# Fitting a minibinder to the small subunit of an electron transfer flavoprotein

A leucine flanked by a glutamine and a lysine was the most distinctive residue of this site, a largely helical surface mixing aliphatic side chains with positive charges. It belonged to the target, the electron transfer flavoprotein small subunit from Eggerthellaceae.

Target sequence: MNIVACYKIVPDAQDIEVGADGALRLDRAQWVLGEYDLAAIEAAAQLAAATDGSAVLLSAGGEKLNDTKLVKAALSRGADELYRVVDPALEGADAFQTASVLAAALRKIDFDLVVCGEGSADRYSQQVGLLVGALLGLPVVNATGSVRAEGDALLVERVLENEVEVLEIAPPAVVSMTSDAVLPRIPQLKDILAAGKKPVTTWSLDEVGGIPESPVETVSVKAPASIARKGIVLEGATDENIGELVSGIRASR

Starting minibinder, 63 residues: SIEIWIFKYGNKLVVLIIDEDDKNYLAVFDKKTGKLEFYDDVDEDDVEDKDDDGDTLKVRKKN

Co-folded model of the target and the binder:
């Protein structure tokens, strides 16, 4: 089976600063993979492996999607290749705009299942899977805890408050995975080295038909009280030792 | 810019450094002493962890 996992990059919650007016400052934050999308990537990789198929990543956003470290962080988790739609106009895109671009990109990809993360640091990512399914005219299952292939069908377990619902769905379909559905793998050294060799295809916004107008207006976003976080300095690999090696690399160029 | 990845393999701290031209450099430190035990450029074929449970790293750089 051919599985597509959608993911996004977000500012690291540990790096978000709060201004004097209570507004969030995001311009200094480092960017990371969306925490809830890690489960989606893992579920796609496991299902692709179990069916001797493929796992493909899809993302749409601003130019930070071109960051090679973030690309390798995504591709080191069991996927075979990456498709991305990159345009500055997608910075700050809402869930409808994001889903529209993803759906247009998905029409260019052969797939049996689209897997999205459920939950997010942003307000609209929980809706993206539902909107993608609606735009493509496909069945959508939210709160998904498990997906497996059985014959020509997908068996999907939906996690509810006091029960688990089992659904049989014909491909193609869309699911939104809960963050605890699977334990995301931790990339190892060899996975990072291999990720650098995996194919990446970049589409312009025009190649997928542009961006629709937003039906939703954002008024303001405010954070709770600041949370201090501590960095861990690894024994033996101090900032000084790493800095010396990095300086040596730059001098040799 | 330069990418830095840090891994733990048992008693070793392993730092992968990737320069702007995607050239990979590997530094291996002894976790207890902090001593640099290995530093060279590497590719995927220089690293072996397949026979391991994820706690052991074997790096063999020819020449």

Every structure and binding outcome here was predicted, and none was measured. Each candidate was built on the best design so far, called the reference, and compared with it. The first reference was the starting design, which could not be placed on the target with confidence.

## Candidate 1

With threonine in place of Trp5 and arginine in place of Leu13, the binder's predicted engagement of the target waned. Strand 1 lost a broad aromatic surface and strand 2 traded a hydrophobic side chain for a charge, but neither design docked reliably enough to show which mattered. Both replacements were dropped.

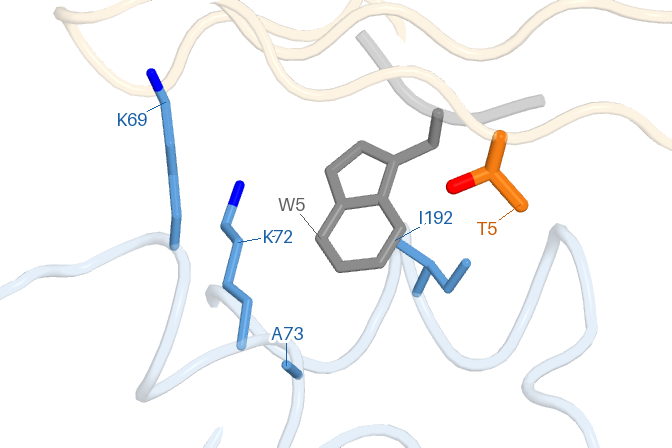
Threonine (orange) in place of binder Trp5 (gray), with target Lys69, Lys72, Ala73 and Ile192 in blue. Only one of the repeated predictions is pictured each time, with dashes for its possible hydrogen bonds; the text follows the consensus of the predictions, so the two can differ.

## Candidate 2

Introduced into the binder, tyrosine in place of Glu3 and histidine in place of Leu16 compromised the predicted affinity. The pair removed an acid from strand 1 and made strand 2 more polar. Either might have suited a site of lysines and leucines poorly, though no dependable pose emerged to confirm it.

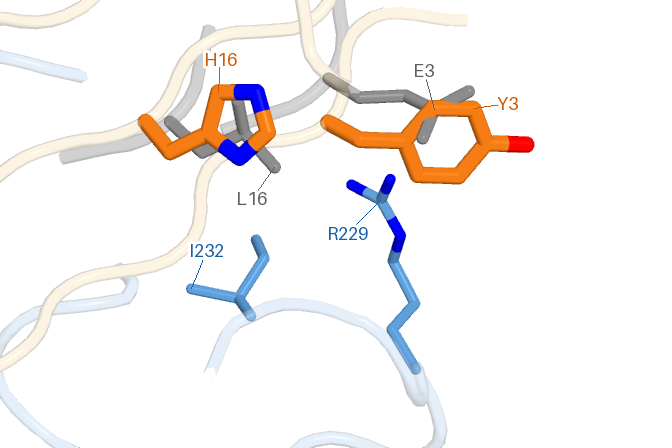
Tyrosine in place of Glu3 and histidine in place of Leu16, superimposed near target Arg229 and Ile232.

## Candidate 3

When the binder took on histidine in place of Phe7 and methionine in place of Glu44, the result was a predicted loss of binding. A hydrophobic ring on strand 1 became smaller and more polar, and a loop lost a negative charge. The complex remained undefined, leaving the cause open.

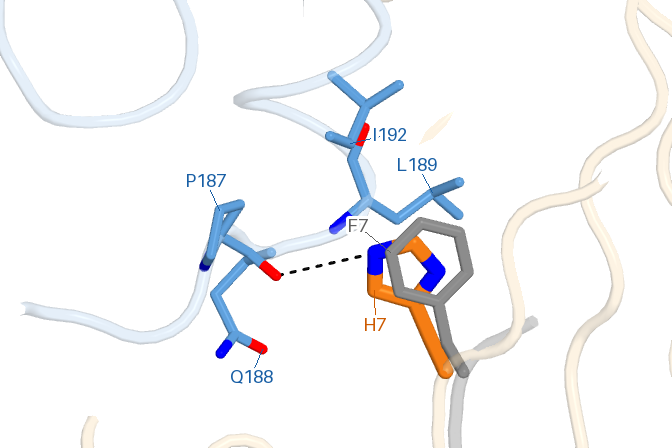
Histidine in place of Phe7, with target Pro187, Gln188, Leu189 and Ile192.

## Candidate 4

With serine in place of Asp49 and glutamine in place of Gly54, modelled engagement persisted essentially unchanged. Where the reference had no settled position, these two binder loop residues now grazed the target, Ser49 at Lys190 and Gln54 at Gln188. Such glancing polar contacts presumably buried too little surface to help, and neither replacement was kept.

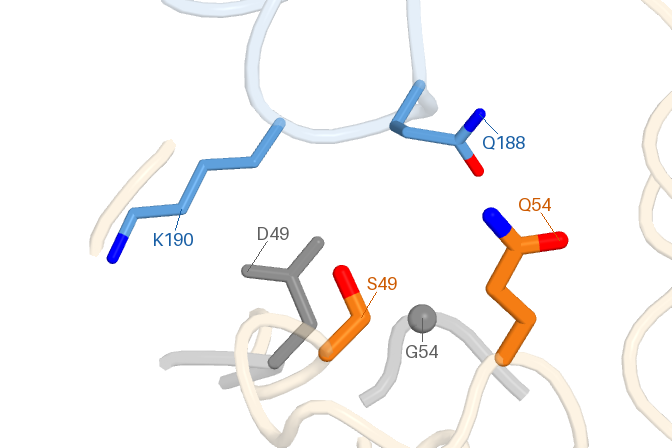
Serine in place of Asp49 and glutamine in place of Gly54, with target Gln188 and Lys190.

## Candidate 5

Aspartate in place of Glu20 and valine in place of Glu44 gave a weaker computed affinity. Both lay in binder loops, where the first shortened an acid and the second exchanged one for a branched hydrocarbon. There was no trustworthy interface, before or after, to explain the decline.

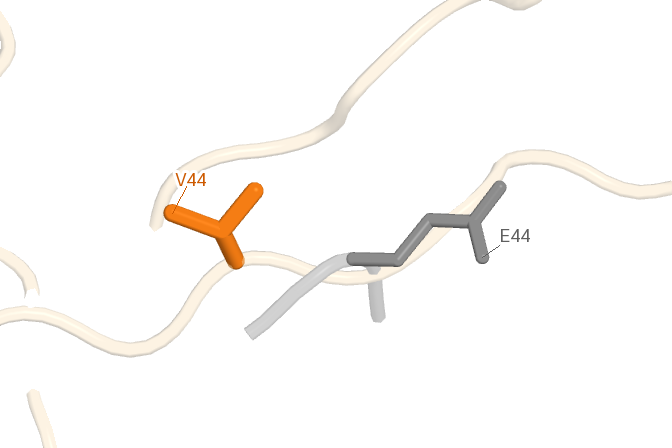
Valine in place of Glu44, superimposed, with no target residue near enough to draw.

## Candidate 6

Giving the binder aspartate in place of Glu44 and isoleucine in place of Leu57 brought no real change in predicted binding. Loop contacts did appear where none had been assignable: binder Asp44 rested against target Leu193 and formed a salt bridge with Lys197, while binder Ile57 brushed target Leu189. An acid facing a lysine made chemical sense, but without an overall gain the starting design remained the reference.

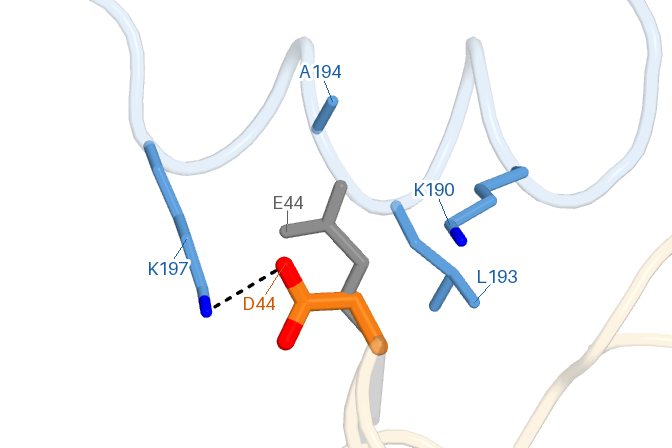
Aspartate in place of Glu44, with target Lys190, Leu193, Ala194 and Lys197.

## Candidate 7

For the variant with tryptophan in place of Ile4 and tyrosine in place of Gly34, predicted engagement held about level. On binder strand 1, Trp4 gained a backbone hydrogen bond to target Lys69, an interaction that need not have depended on the indole. On strand 4, Tyr34 lay against target Gly236 and Asn241. These new contacts brought no evident advantage, and the pair was set aside.

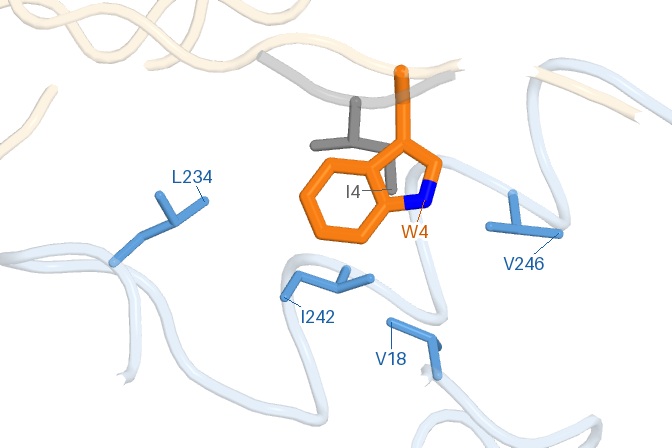
Tryptophan in place of Ile4, with target Val18, Leu234, Ile242 and Val246.

## Candidate 8

Introduced together, isoleucine in place of Tyr25 and glycine in place of Val47 compromised the modelled affinity. Binder strand 3 lost an aromatic ring, and a loop lost a hydrophobic side chain. Glycine may also have loosened that loop, but the pose stayed too uncertain to tell.

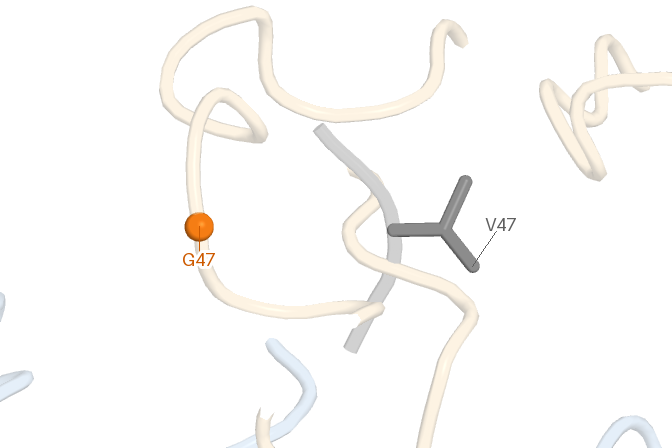
Glycine in place of Val47, superimposed, with no target residue within drawing range.

## Candidate 9

When the binder took on phenylalanine in place of Tyr9 and proline in place of Asp22, predicted binding fell. Strand 1 gave up a hydroxyl, while strand 3 gave up a charge and a backbone amide hydrogen. Proline could have disturbed the sheet, although no reliable contacts were available to explain the result.

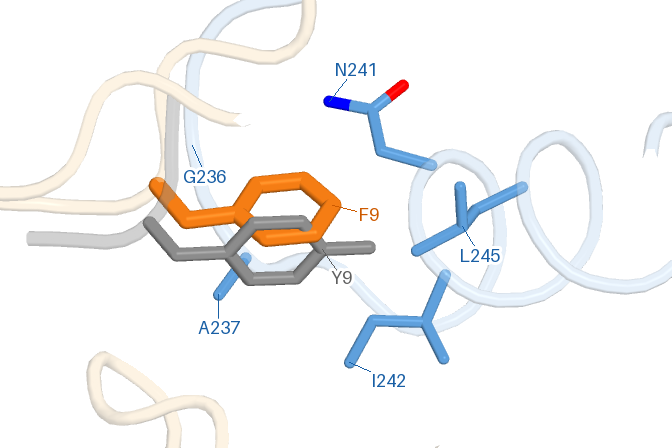
Phenylalanine in place of Tyr9, superimposed near target Gly236, Asn241, Ile242 and Leu245.

## Candidate 10

With histidine in place of Glu3 and arginine in place of Glu44, computed engagement waned. The binder lost acids from strand 1 and a loop, gained a positive charge, and still found no definite position. I inferred a poorer electrostatic match to the target's lysines.

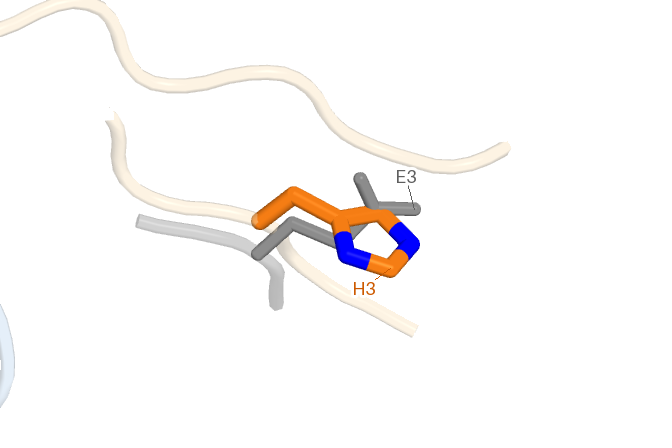
Histidine in place of Glu3, superimposed, with no target residue close enough to show.

## Candidate 11

Arginine in place of Glu44 and isoleucine in place of Asp49 lowered the expected affinity. Two acidic binder loop residues became one basic and one hydrophobic, and docking was again unresolved. Charge was a plausible but unproven cause, and the starting design stayed the reference.

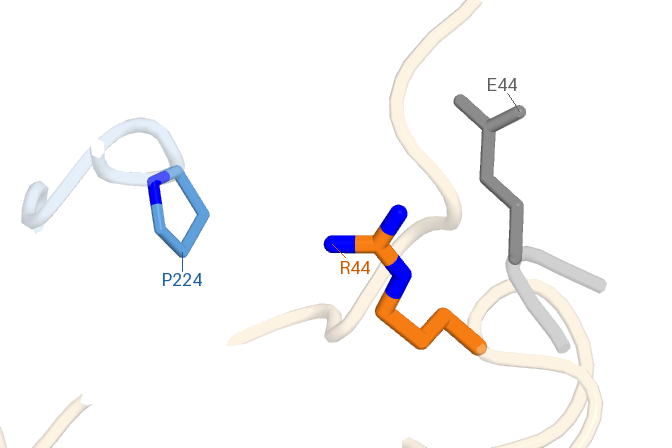
Arginine in place of Glu44, superimposed near target Pro224.

## Candidate 12

When the binder took on tyrosine in place of Leu13 and proline in place of Lys61, the result was a large improvement in predicted binding. The binder now had a defined pose, with its Phe7 against target Leu189 and Ile192, and its Asp43 and Glu44 paired with target Lys197.

Yet neither Tyr13, on strand 2, nor Pro61, in a loop, touched the target consistently, so their own contacts did not explain the gain. Tyrosine is well suited to strands and proline restricts a backbone, so either may have steadied the fold, but they were not tested separately. Both were carried forward in the new reference.

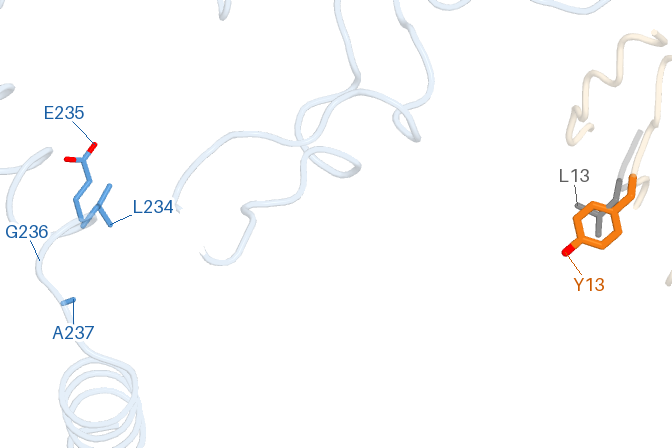
Tyrosine in place of Leu13, with target Leu234, Glu235, Gly236 and Ala237.

## Candidate 13

With glutamate in place of Asp49 and isoleucine in place of Leu57, predicted engagement weakened. Binder Asp49 had hydrogen-bonded to the backbone of target Lys190. The longer glutamate kept that bond, added one to the backbone of target Leu189 and leaned on Lys190. Binder residue 57 met target Leu189 in either form.

Nearby, however, binder Val47 lost its contact with target Leu193. The loops may have shifted unfavorably to accommodate the new side chains, and despite the extra hydrogen bond the pair was dropped.

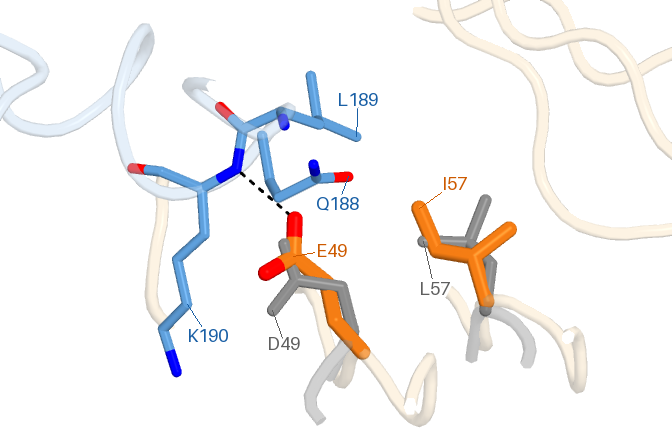
Glutamate in place of Asp49 and isoleucine in place of Leu57, superimposed near target Gln188, Leu189 and Lys190.

## Candidate 14

Introduced into the binder, tryptophan in place of Phe7 and methionine in place of Asn24 severely compromised the predicted affinity. On strand 1, Phe7 had nestled among target Gln188, Leu189 and Ile192, while Asn24 on strand 3 had touched target Leu193. The variant lost its defined pose altogether. The indole may have been too bulky for a space that fitted a phenyl ring, though methionine could have contributed.

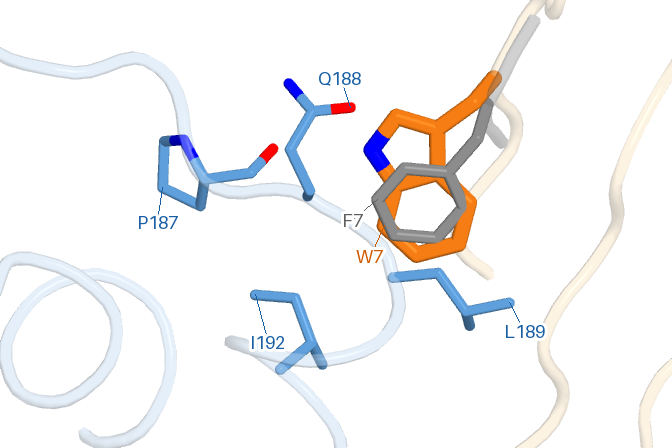
Tryptophan in place of Phe7, overlaid on the reference pose beside target Pro187, Gln188, Leu189 and Ile192.

## Candidate 15

Giving the binder proline in place of Lys8 and aspartate in place of Glu44 caused a large loss of modelled binding. Lys8 had made no lasting target contact, whereas Glu44 had lain along target Lys190, Leu193, Ala194 and Lys197, forming a salt bridge with the last. No credible pose survived.

Aspartate has less reach, but it had formed that bridge in candidate 6. I therefore suspected proline of distorting strand 1 beside binder Phe7, although the two effects could not be separated.

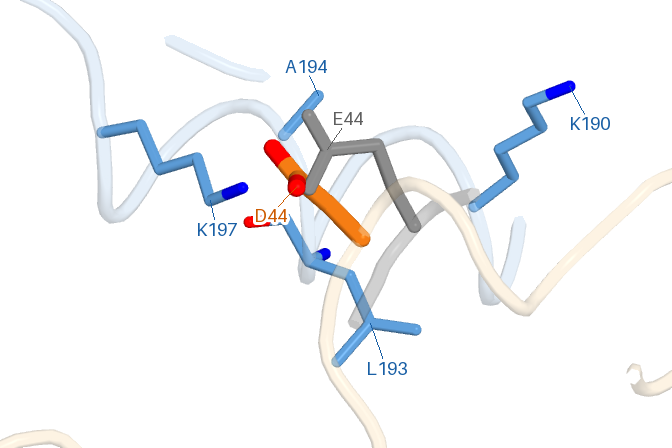
Aspartate in place of Glu44, overlaid on the reference pose beside target Lys190, Leu193, Ala194 and Lys197.

## Candidate 16

With tyrosine in place of Asp43 and tryptophan in place of Val47, computed engagement fell sharply. In this binder loop, Asp43 had supplied a second salt bridge to target Lys197, and Val47 had fitted against target Leu189 and Leu193. With two large rings there, the binder could no longer be placed reliably. Lost charge pairing, crowding or both were plausible causes, and candidate 12 remained the reference.

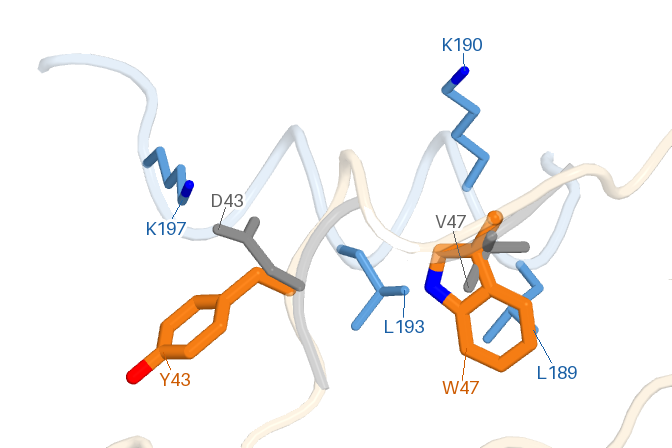
Tyrosine in place of Asp43 and tryptophan in place of Val47, overlaid on the reference pose beside target Leu189, Lys190, Leu193 and Lys197.

## Candidate 17

Aspartate in place of Ile6 and asparagine in place of Asp55 improved the predicted affinity. Neither position, on strand 1 and in a loop respectively, held a steady target contact before or after. Elsewhere, binder Val47 exchanged its contact with target Leu193 for one with Lys190, binder Tyr9 stopped packing against target Leu189, and binder Asn24 left target Leu193.

These shifts did not readily explain the gain, which may have come indirectly through the binder's conformation or charge distribution. Both replacements entered the reference.

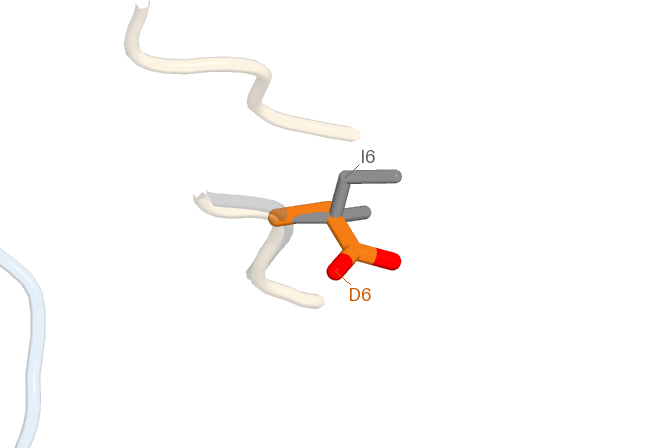
Aspartate in place of Ile6, with no target residue near enough to draw.

## Candidate 18

When the binder took on lysine in place of Glu44 and glutamate in place of Val47, the result was a large predicted loss of binding. Glu44 had paired with target Lys197, and Val47 had sat against target Leu189 and Lys190, but the variant had no convincing pose. Lysine would have faced a like charge, and glutamate would have brought a carboxylate up to a leucine. Either could have disrupted the interface, and neither was kept.

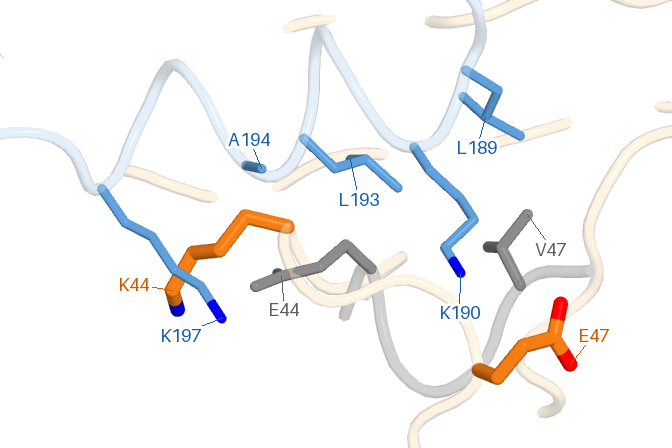
Lysine in place of Glu44 and glutamate in place of Val47, overlaid on the reference pose beside target Leu189, Lys190, Leu193 and Lys197.

## What the target wanted

The best design was candidate 17, which carried Asp6, Tyr13, Asn55 and Pro61. It was predicted to bind far better than the start, through a confidently modelled interface.

Final sequence: SIEIWDFKYGNKYVVLIIDEDDKNYLAVFDKKTGKLEFYDDVDEDDVEDKDDDGNTLKVRPKN

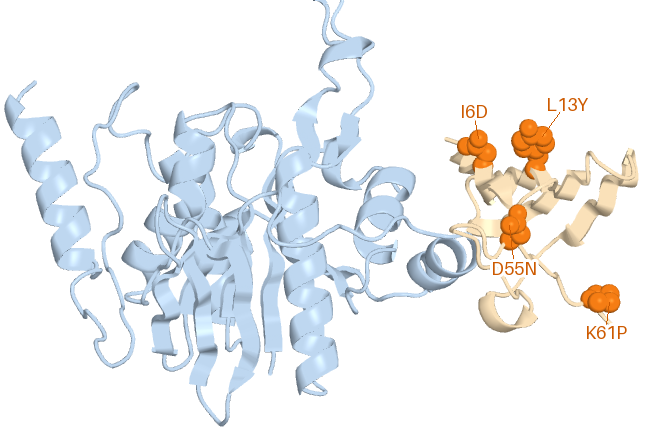
The final complex, with the target pale blue, the binder pale orange and side chains differing from the start as orange spheres.

The predictions favored a hydrophobic center over target Leu189, Ile192 and Leu193. Binder Phe7, Leu16, Leu26 and Val47 converged on target Leu189, with Leu16 also reaching the other two. Binder Trp5 spanned from target Ile192 to Lys69, Lys72 and Ala73, and binder Ile18 lay against target Lys72.

Around that center they favored acids facing lysines: binder Glu3 and Asp22 for target Lys72, and binder Asp43 and Glu44 for target Lys197. Hydrogen bonds completed the rim, from binder Glu3 to target Thr68, binder Tyr9 to target Gln188 and the Leu189 backbone, and binder Asp49 to the target's Lys190 backbone, along with a backbone bond between binder Ile4 and target Lys69.

Because replacements came in pairs, the cautions for single positions remained inferences. The predictions argued against bulkier side chains at binder positions 7 and 47, a charge at 47, proline within strands, and removing or reversing the negative charge at 43 and 44. They favored keeping the fitted hydrophobic center and its acidic rim, and seeking gains at positions outside the contact surface.